User: The binder covers a patch where a helix lies beside a strand on the target, an ABM domain-containing protein from Edwardsiella.

Target sequence: MSEVRIVATLVASAGQQEAVRHAALQLVEPSRAEAGNVRYDLHQEEGQAATLVFFEIWQSPQALTQHEKSAHFAAFLQAIEGRCASVEITRLRQIA

Starting binder sequence: SKKSKETKKEIKEILKKAKETKKKFEKEKNTPSFRKGGGLFLLGLIYAKNILELKLPEEAKKDPELMKLIKKTEKFLDEFEEEVRAAQ

Structure prediction before any mutation:
Amino acid sequence: MSEVRIVATLVASAGQQEAVRHAALQLVEPSRAEAGNVRYDLHQEEGQAATLVFFEIWQSPQALTQHEKSAHFAAFLQAIEGRCASVEITRLRQIA
Amino acid sequence: SKKSKETKKEIKEILKKAKETKKKFEKEKNTPSFRKGGGLFLLGLIYAKNILELKLPEEAKKDPELMKLIKKTEKFLDEFEEEVRAAQ
Repeated sequence: MSEVRIVATLVASAGQQEAVRHAALQLVEPSRAEAGNVRYDLHQEEGQAATLVFFEIWQSPQALTQHEKSAHFAAFLQAIEGRCASVEITRLRQIA
Repeated sequence: SKKSKETKKEIKEILKKAKETKKKFEKEKNTPSFRKGGGLFLLGLIYAKNILELKLPEEAKKDPELMKLIKKTEKFLDEFEEEVRAAQ
């Protein structure tokens, strides 16, 4: 019954920063519109133009699954295919 | 039908590529940098599952061989995803 908290960090490959940033920006509004979304914030790491960070809170694991099945998430994945040097996805438990 | 046969071929290709990706995952999961790279495997699997779901038109539900292949492919992708999440 607990919320799902995620930090996702994407590092764009050389020359791909704007394509990845554009795709990530397009993902935000549709994700926030999902009924199960509590928070969906996109950040660029200060001093690291190629590094983007999503902070996400979903009402339940099922809400996250619906997000991963969404058309806007599929479009995002297609847009970034082959354009990231790394992707790190961390699921978090709030302890304070 | 001809459309069902084409769909079956496409799903077989998804499964083949997923098996090749799993070989790559098995080699990389024990490397020092896997945590930073492991998310790419996860996103690739999510994408494959989304593509597979799009191949489930109403006509696919009427072809038992196609449904069997779809379920086999879904099971493989689900199990592989669990392995990726566990390795992160």

How do they meet?

Reply: Mostly through the binder's second helix. Its K36 and G39 form backbone hydrogen bonds with target V87, and N50 bonds to the backbone of target E68. Binder L40, L43, I46 and Y47 cover a largely hydrophobic surface that includes target F73, L77, V87 and I89. Binder R35 forms a salt bridge with target E88, and R85, from the third helix, forms one with target E68. All structures and binding effects here are model predictions, not experimental findings.

User: What does the mutation L43V do to the binder?

Reply: It ranks lower than the starting design. Leucine reaches target L77, V87 and I89, whereas the shorter valine reaches only L77. Binder R35 also loses its salt bridge and K36 its backbone bond, suggesting that this side chain helps seat the helix against the strand.

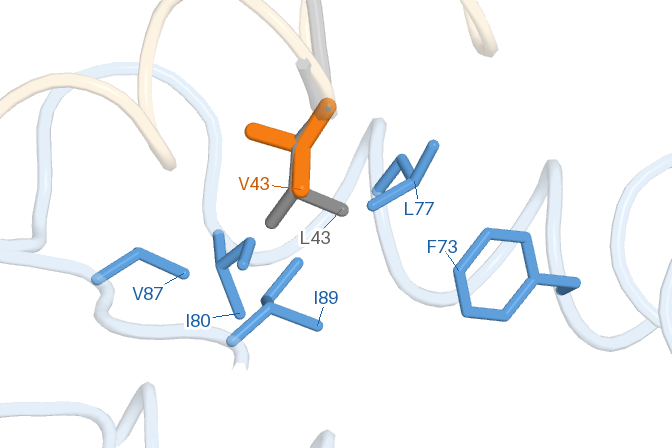
L43V near target L77, V87 and I89, with the old side chain gray, the new one orange and target residues blue. Only one of the repeated predictions is pictured each time, with dashes for its possible hydrogen bonds; a bond that most other predictions lack is treated as absent in the text.

User: And Y47R?

Reply: Predicted affinity is about the same. Tyrosine lies against target L77 and Q78, and arginine keeps only L77, so the ring seems dispensable. The starting design stays.

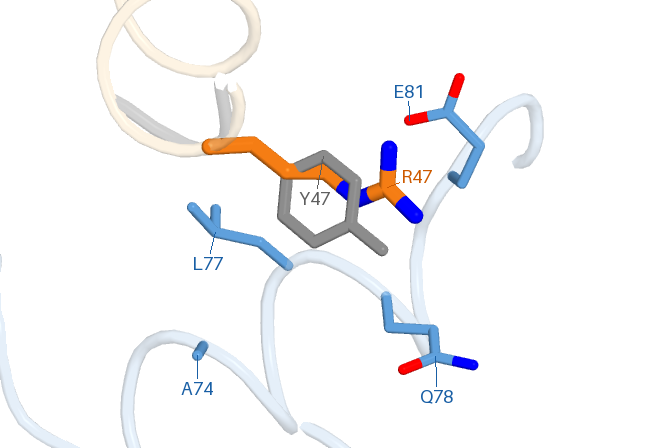
Y47R with target L77, Q78 and E81.

User: How does R35K/I46E fare?

Reply: It is far less likely to bind, by the model, which finds no reliable placement for it. Lysine keeps the charge that pairs with target E88, but glutamate puts an acid where isoleucine met target F73, L77 and the acidic E68. That is a plausible cause, though neither mutation is tried alone.

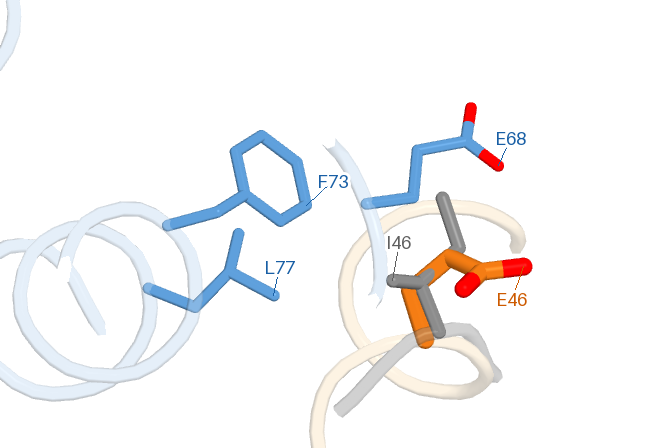
I46E with target E68, F73 and L77.

User: What about G37I/Y47R?

Reply: This candidate ranks higher and becomes the best design so far. Binder R47 now forms a salt bridge with target E81, while I37 brushes target A85, S86 and V87, where glycine only grazed V87. The gain comes despite binder I46 losing target L77 and binder R85 losing its salt bridge. Since Y47R alone made little difference, G37I appears to matter, by itself or together with the arginine.

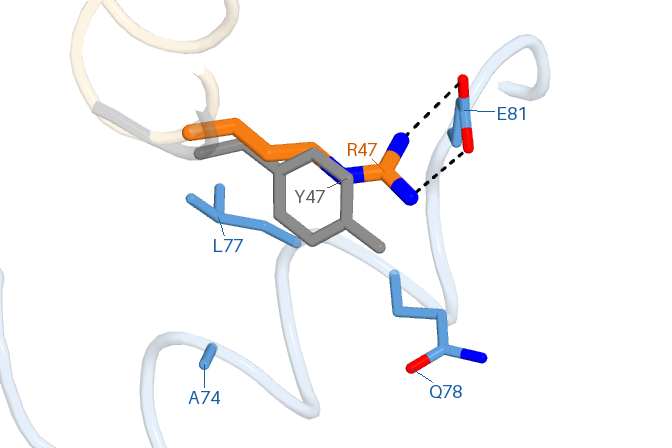
Y47R with target A74, L77, Q78 and E81.

User: Building on that, what does N50R do?

Reply: The ranking hardly moves, so it is not kept. The hydrogen bond shifts from the backbone of target E68 to that of K69. Binder I46 and R85 regain their lost contacts, but binder E81 comes near the like-charged target E68, and these changes may offset each other.

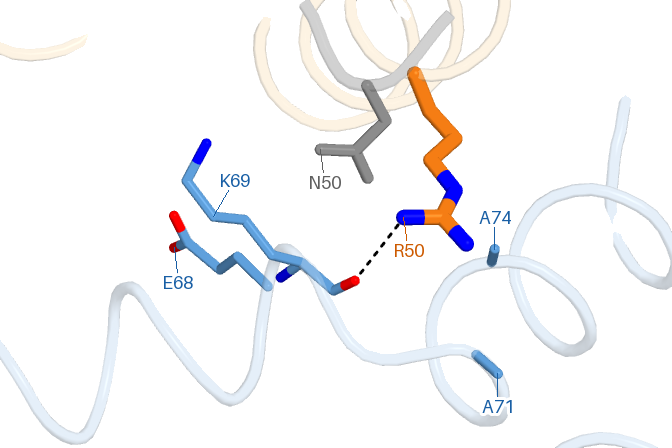
N50R with target E68, K69 and A74.

User: And R35W?

Reply: It is computed to be unfavorable. Tryptophan still rests against target E88 but cannot form arginine's salt bridge, which suggests that the charge matters here.

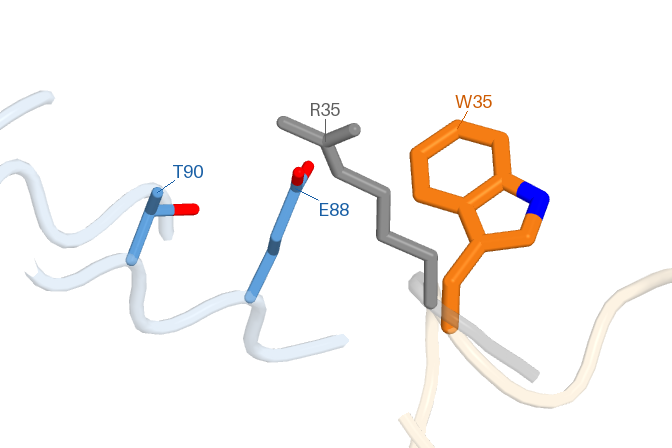
R35W with target E88 and T90.

User: What happens with E53Q?

Reply: Predicted affinity is essentially unchanged, and E53 stays. Its salt bridge to target K69 disappears, and glutamine finds no lasting partner. The shifts around binder I46, E81 and R85 seen with N50R recur, so the bridge is either minor or compensated.

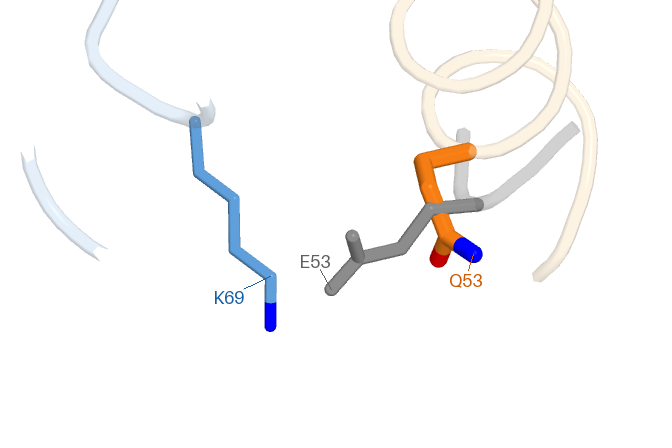
E53Q with target K69.

User: How about L40T?

Reply: That is expected to be a weaker binder. Leucine sits against target S86 and V87, which the smaller, more polar threonine only skims. Poorer coverage of the strand probably explains it.

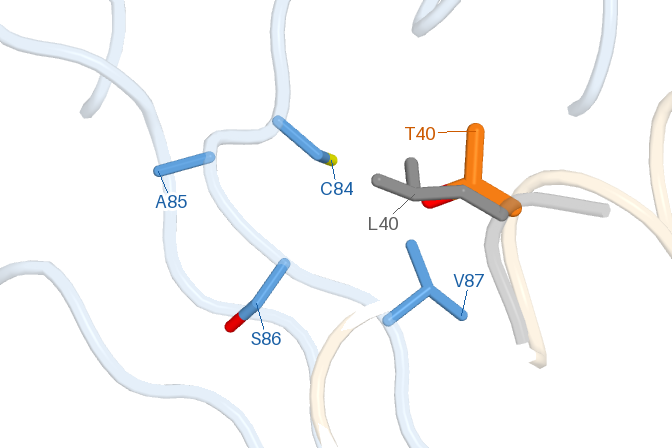
L40T with target C84, A85, S86 and V87.

User: What does L43V do with I37 and R47 in place?

Reply: It ranks lower than the best design so far. Leucine here touches target F73, L77, V87 and I89, and valine retains just L77. Binder E53 also loses its salt bridge. Added contacts from binder I46 to target L77 and binder R47 to target Q78 apparently cannot make up for the shorter reach.

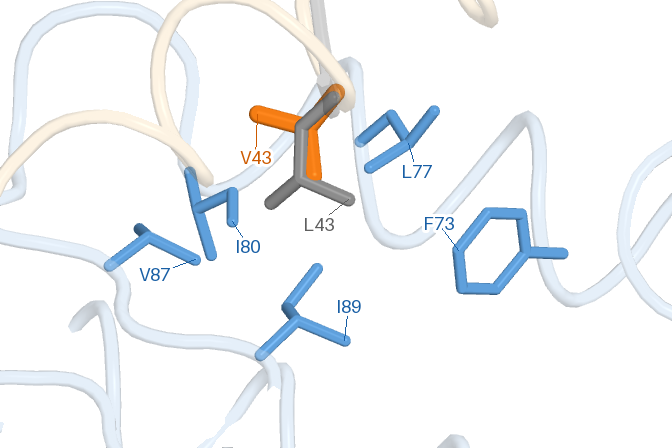
L43V with target F73, L77, V87 and I89.

User: And K36Q/L43N?

Reply: The pair is computed to be strongly unfavorable, with no dependable bound arrangement. Glutamine removes the charge that binder K36 now pairs with target E88, and asparagine brings a polar amide to the hydrophobic patch. Either could be responsible.

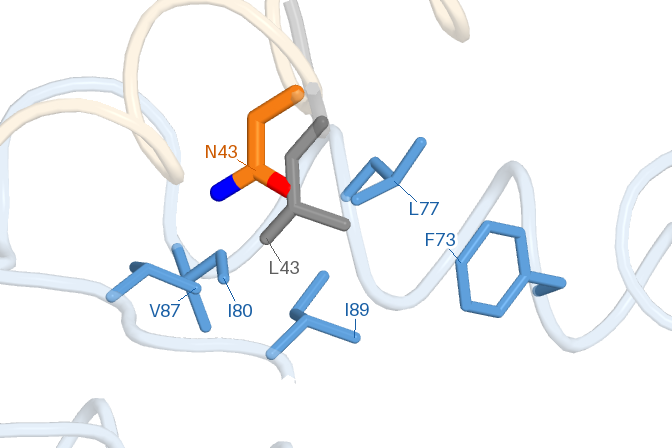
L43N with target F73, L77, V87 and I89.

User: What about L43P/R47Q?

Reply: It ranks far lower, and the model cannot place it with confidence. Proline tends to disrupt a helix and lacks leucine's reach, while glutamine cannot form the salt bridge to target E81. Their separate effects are unknown.

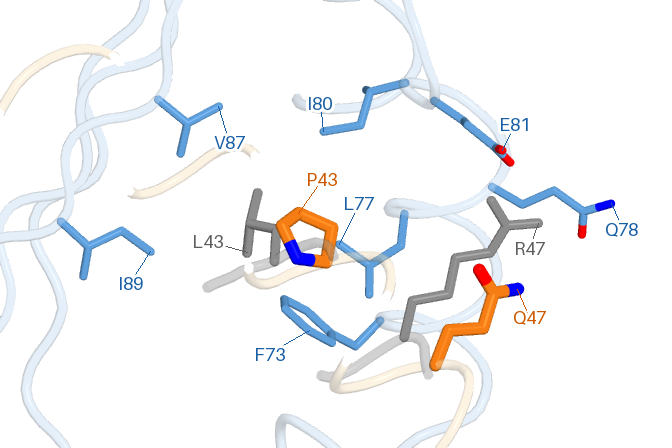
L43P/R47Q with target F73, L77, E81, V87 and I89.

User: How does E53D compare?

Reply: It is about as likely to bind, by the model, and is not carried forward. The shorter aspartate only grazes target K69. As with glutamine, losing this salt bridge seems to cost little.

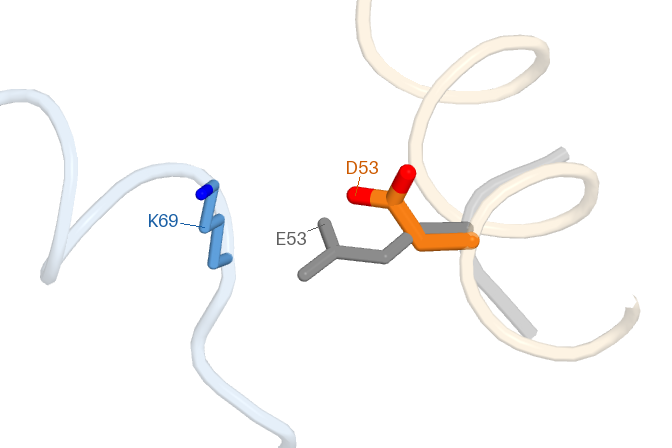
E53D with target K69.

User: What does L43F do?

Reply: Predicted affinity is higher, making this the best design so far. Phenylalanine keeps leucine's contacts with target F73, L77, V87 and I89 and extends to F76 and I80. The ring probably fills the hydrophobic space between helix and strand more completely. Elsewhere, the shifts around binder I46, E81 and R85 return, and E53 loses its salt bridge.

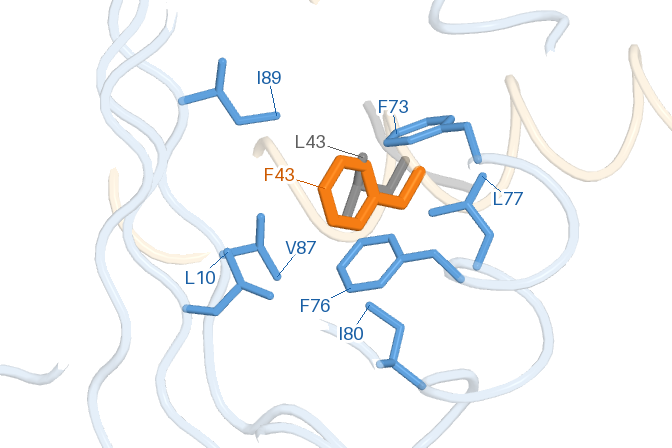
L43F with target F73, F76, L77, I80, V87 and I89.

User: And I37L/F43L on that design?

Reply: A weaker binder is expected. Position 37 brushes target A85 and V87 with either side chain, while leucine at 43 gives up target F76 and I80. That fits the previous comparison of leucine and phenylalanine, although I37L may contribute.

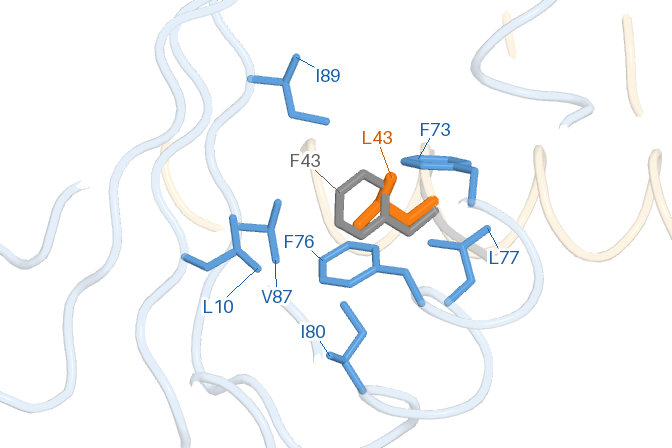
F43L with target F73, F76, L77, I80, V87 and I89.

User: What about P57L?

Reply: It is computed to be favorable and joins the best design so far. Neither residue has a persistent contact with the target, but binder L40 gains target C84 and binder N50 gains target A74. Replacing proline may let the second helix settle differently, though the contacts do not establish the cause.

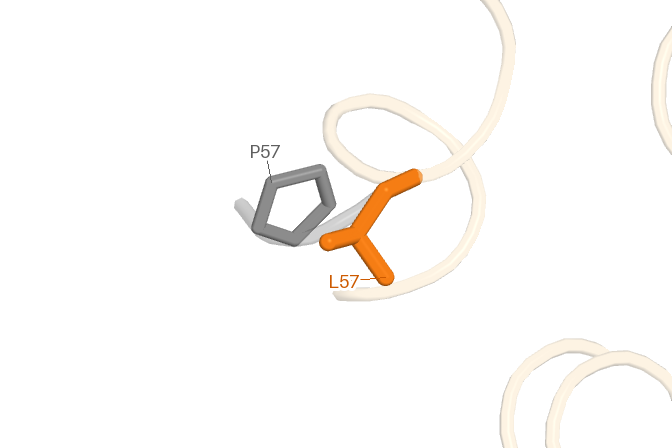
P57L, with no target residue close enough to be drawn.

User: And T21A?

Reply: It ranks about level and is not kept. This position is in the binder's first helix, and neither side chain engages the target steadily.

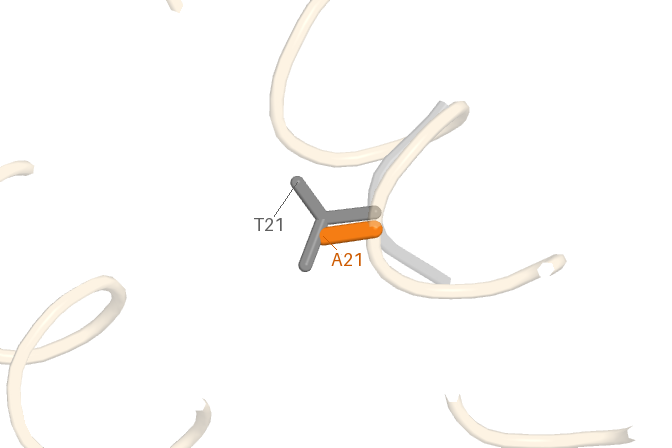
T21A, with no target residue near enough to show.

User: How does G39W/I46Y fare?

Reply: Predicted affinity is much lower. Tryptophan touches target V87 and I89, but the backbone bond that glycine made to V87 is gone. Tyrosine keeps target L77 and loses E68 and F73. Although binder K36 gains contact with target E88, binder R35, L40 and F43 lose close contact with target E88, S86 and F76, respectively. The added bulk may push the helix out of position, but the blame cannot be divided.

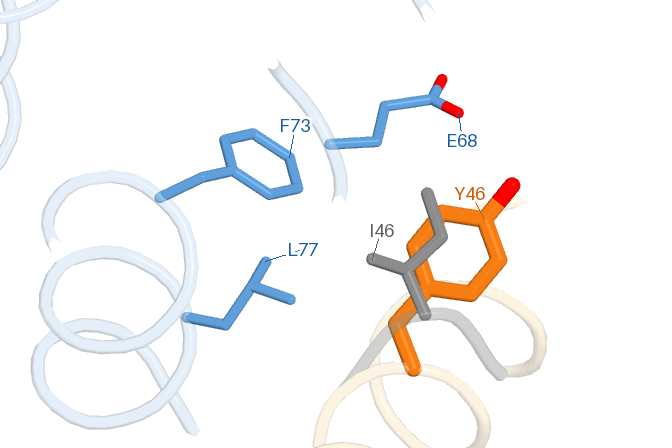
I46Y with target E68, F73 and L77.

User: What happens with K36H/L40F?

Reply: By the model, it is much less likely to bind. Histidine preserves the backbone bond to target V87 but loses lysine's salt bridge to E88. Phenylalanine adds target A85 to leucine's contacts, while binder R47 loses target L77. Lost charge, an awkward ring or both could be responsible.

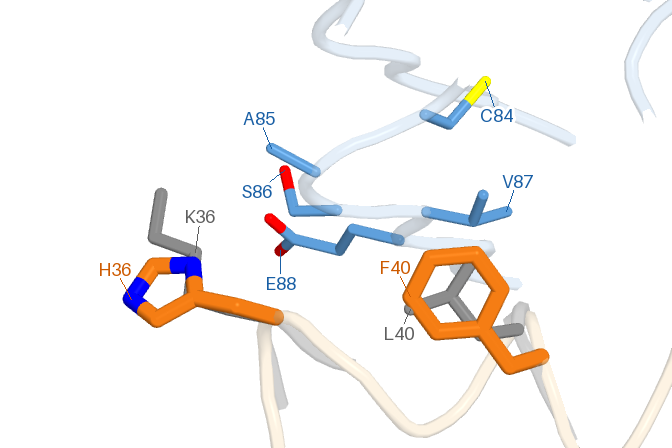
K36H/L40F with target C84, A85, S86, V87 and E88.

User: Which design is best overall?

Reply: The one carrying G37I/L43F/Y47R/P57L. It ranks far higher than the starting design, and its predicted interface is confident.

Final binder sequence: SKKSKETKKEIKEILKKAKETKKKFEKEKNTPSFRKIGGLFLFGLIRAKNILELKLLEEAKKDPELMKLIKKTEKFLDEFEEEVRAAQ

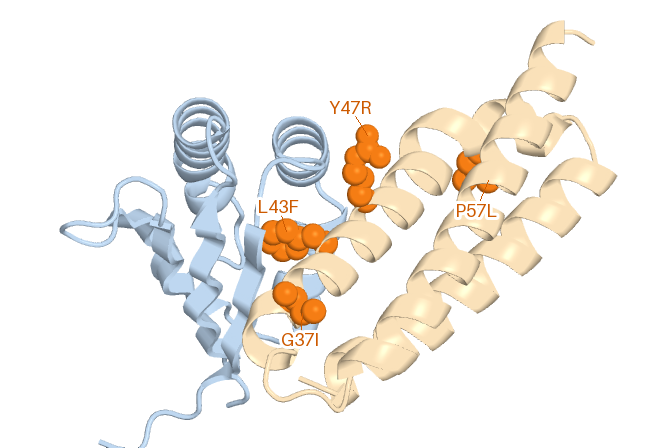
The final complex, with the target pale blue, the binder pale orange and side chains that differ from the start as orange spheres.

User: What does this target want from a binder?

Reply: The predictions favor a helix with a large hydrophobic side chain at binder position 43, between the target's helix and strand. Phenylalanine does best among those tried, ahead of leucine and then valine. Beside it, they favor keeping binder L40 against target C84, S86 and V87, and binder I46 against target F73 and L77.

Along the strand, the favored design has backbone bonds from binder K36 and G39 to target V87, and positive charges at binder 35 and 36 facing target E88. Binder R47 pairs with target E81, though its benefit appears only together with I37. Leucine is favored over proline at binder 57, away from the interface, while positions 21, 50 and 53 tolerate the substitutions tried.

The predictions argue against shrinking binder 40 or 43 to threonine or valine, respectively, and against tryptophan at 35. On the less certain evidence of paired mutations, they also disfavor asparagine or proline at 43, an acid at 46, losing the charge at 36, and bulky rings at 39, 40 or 46.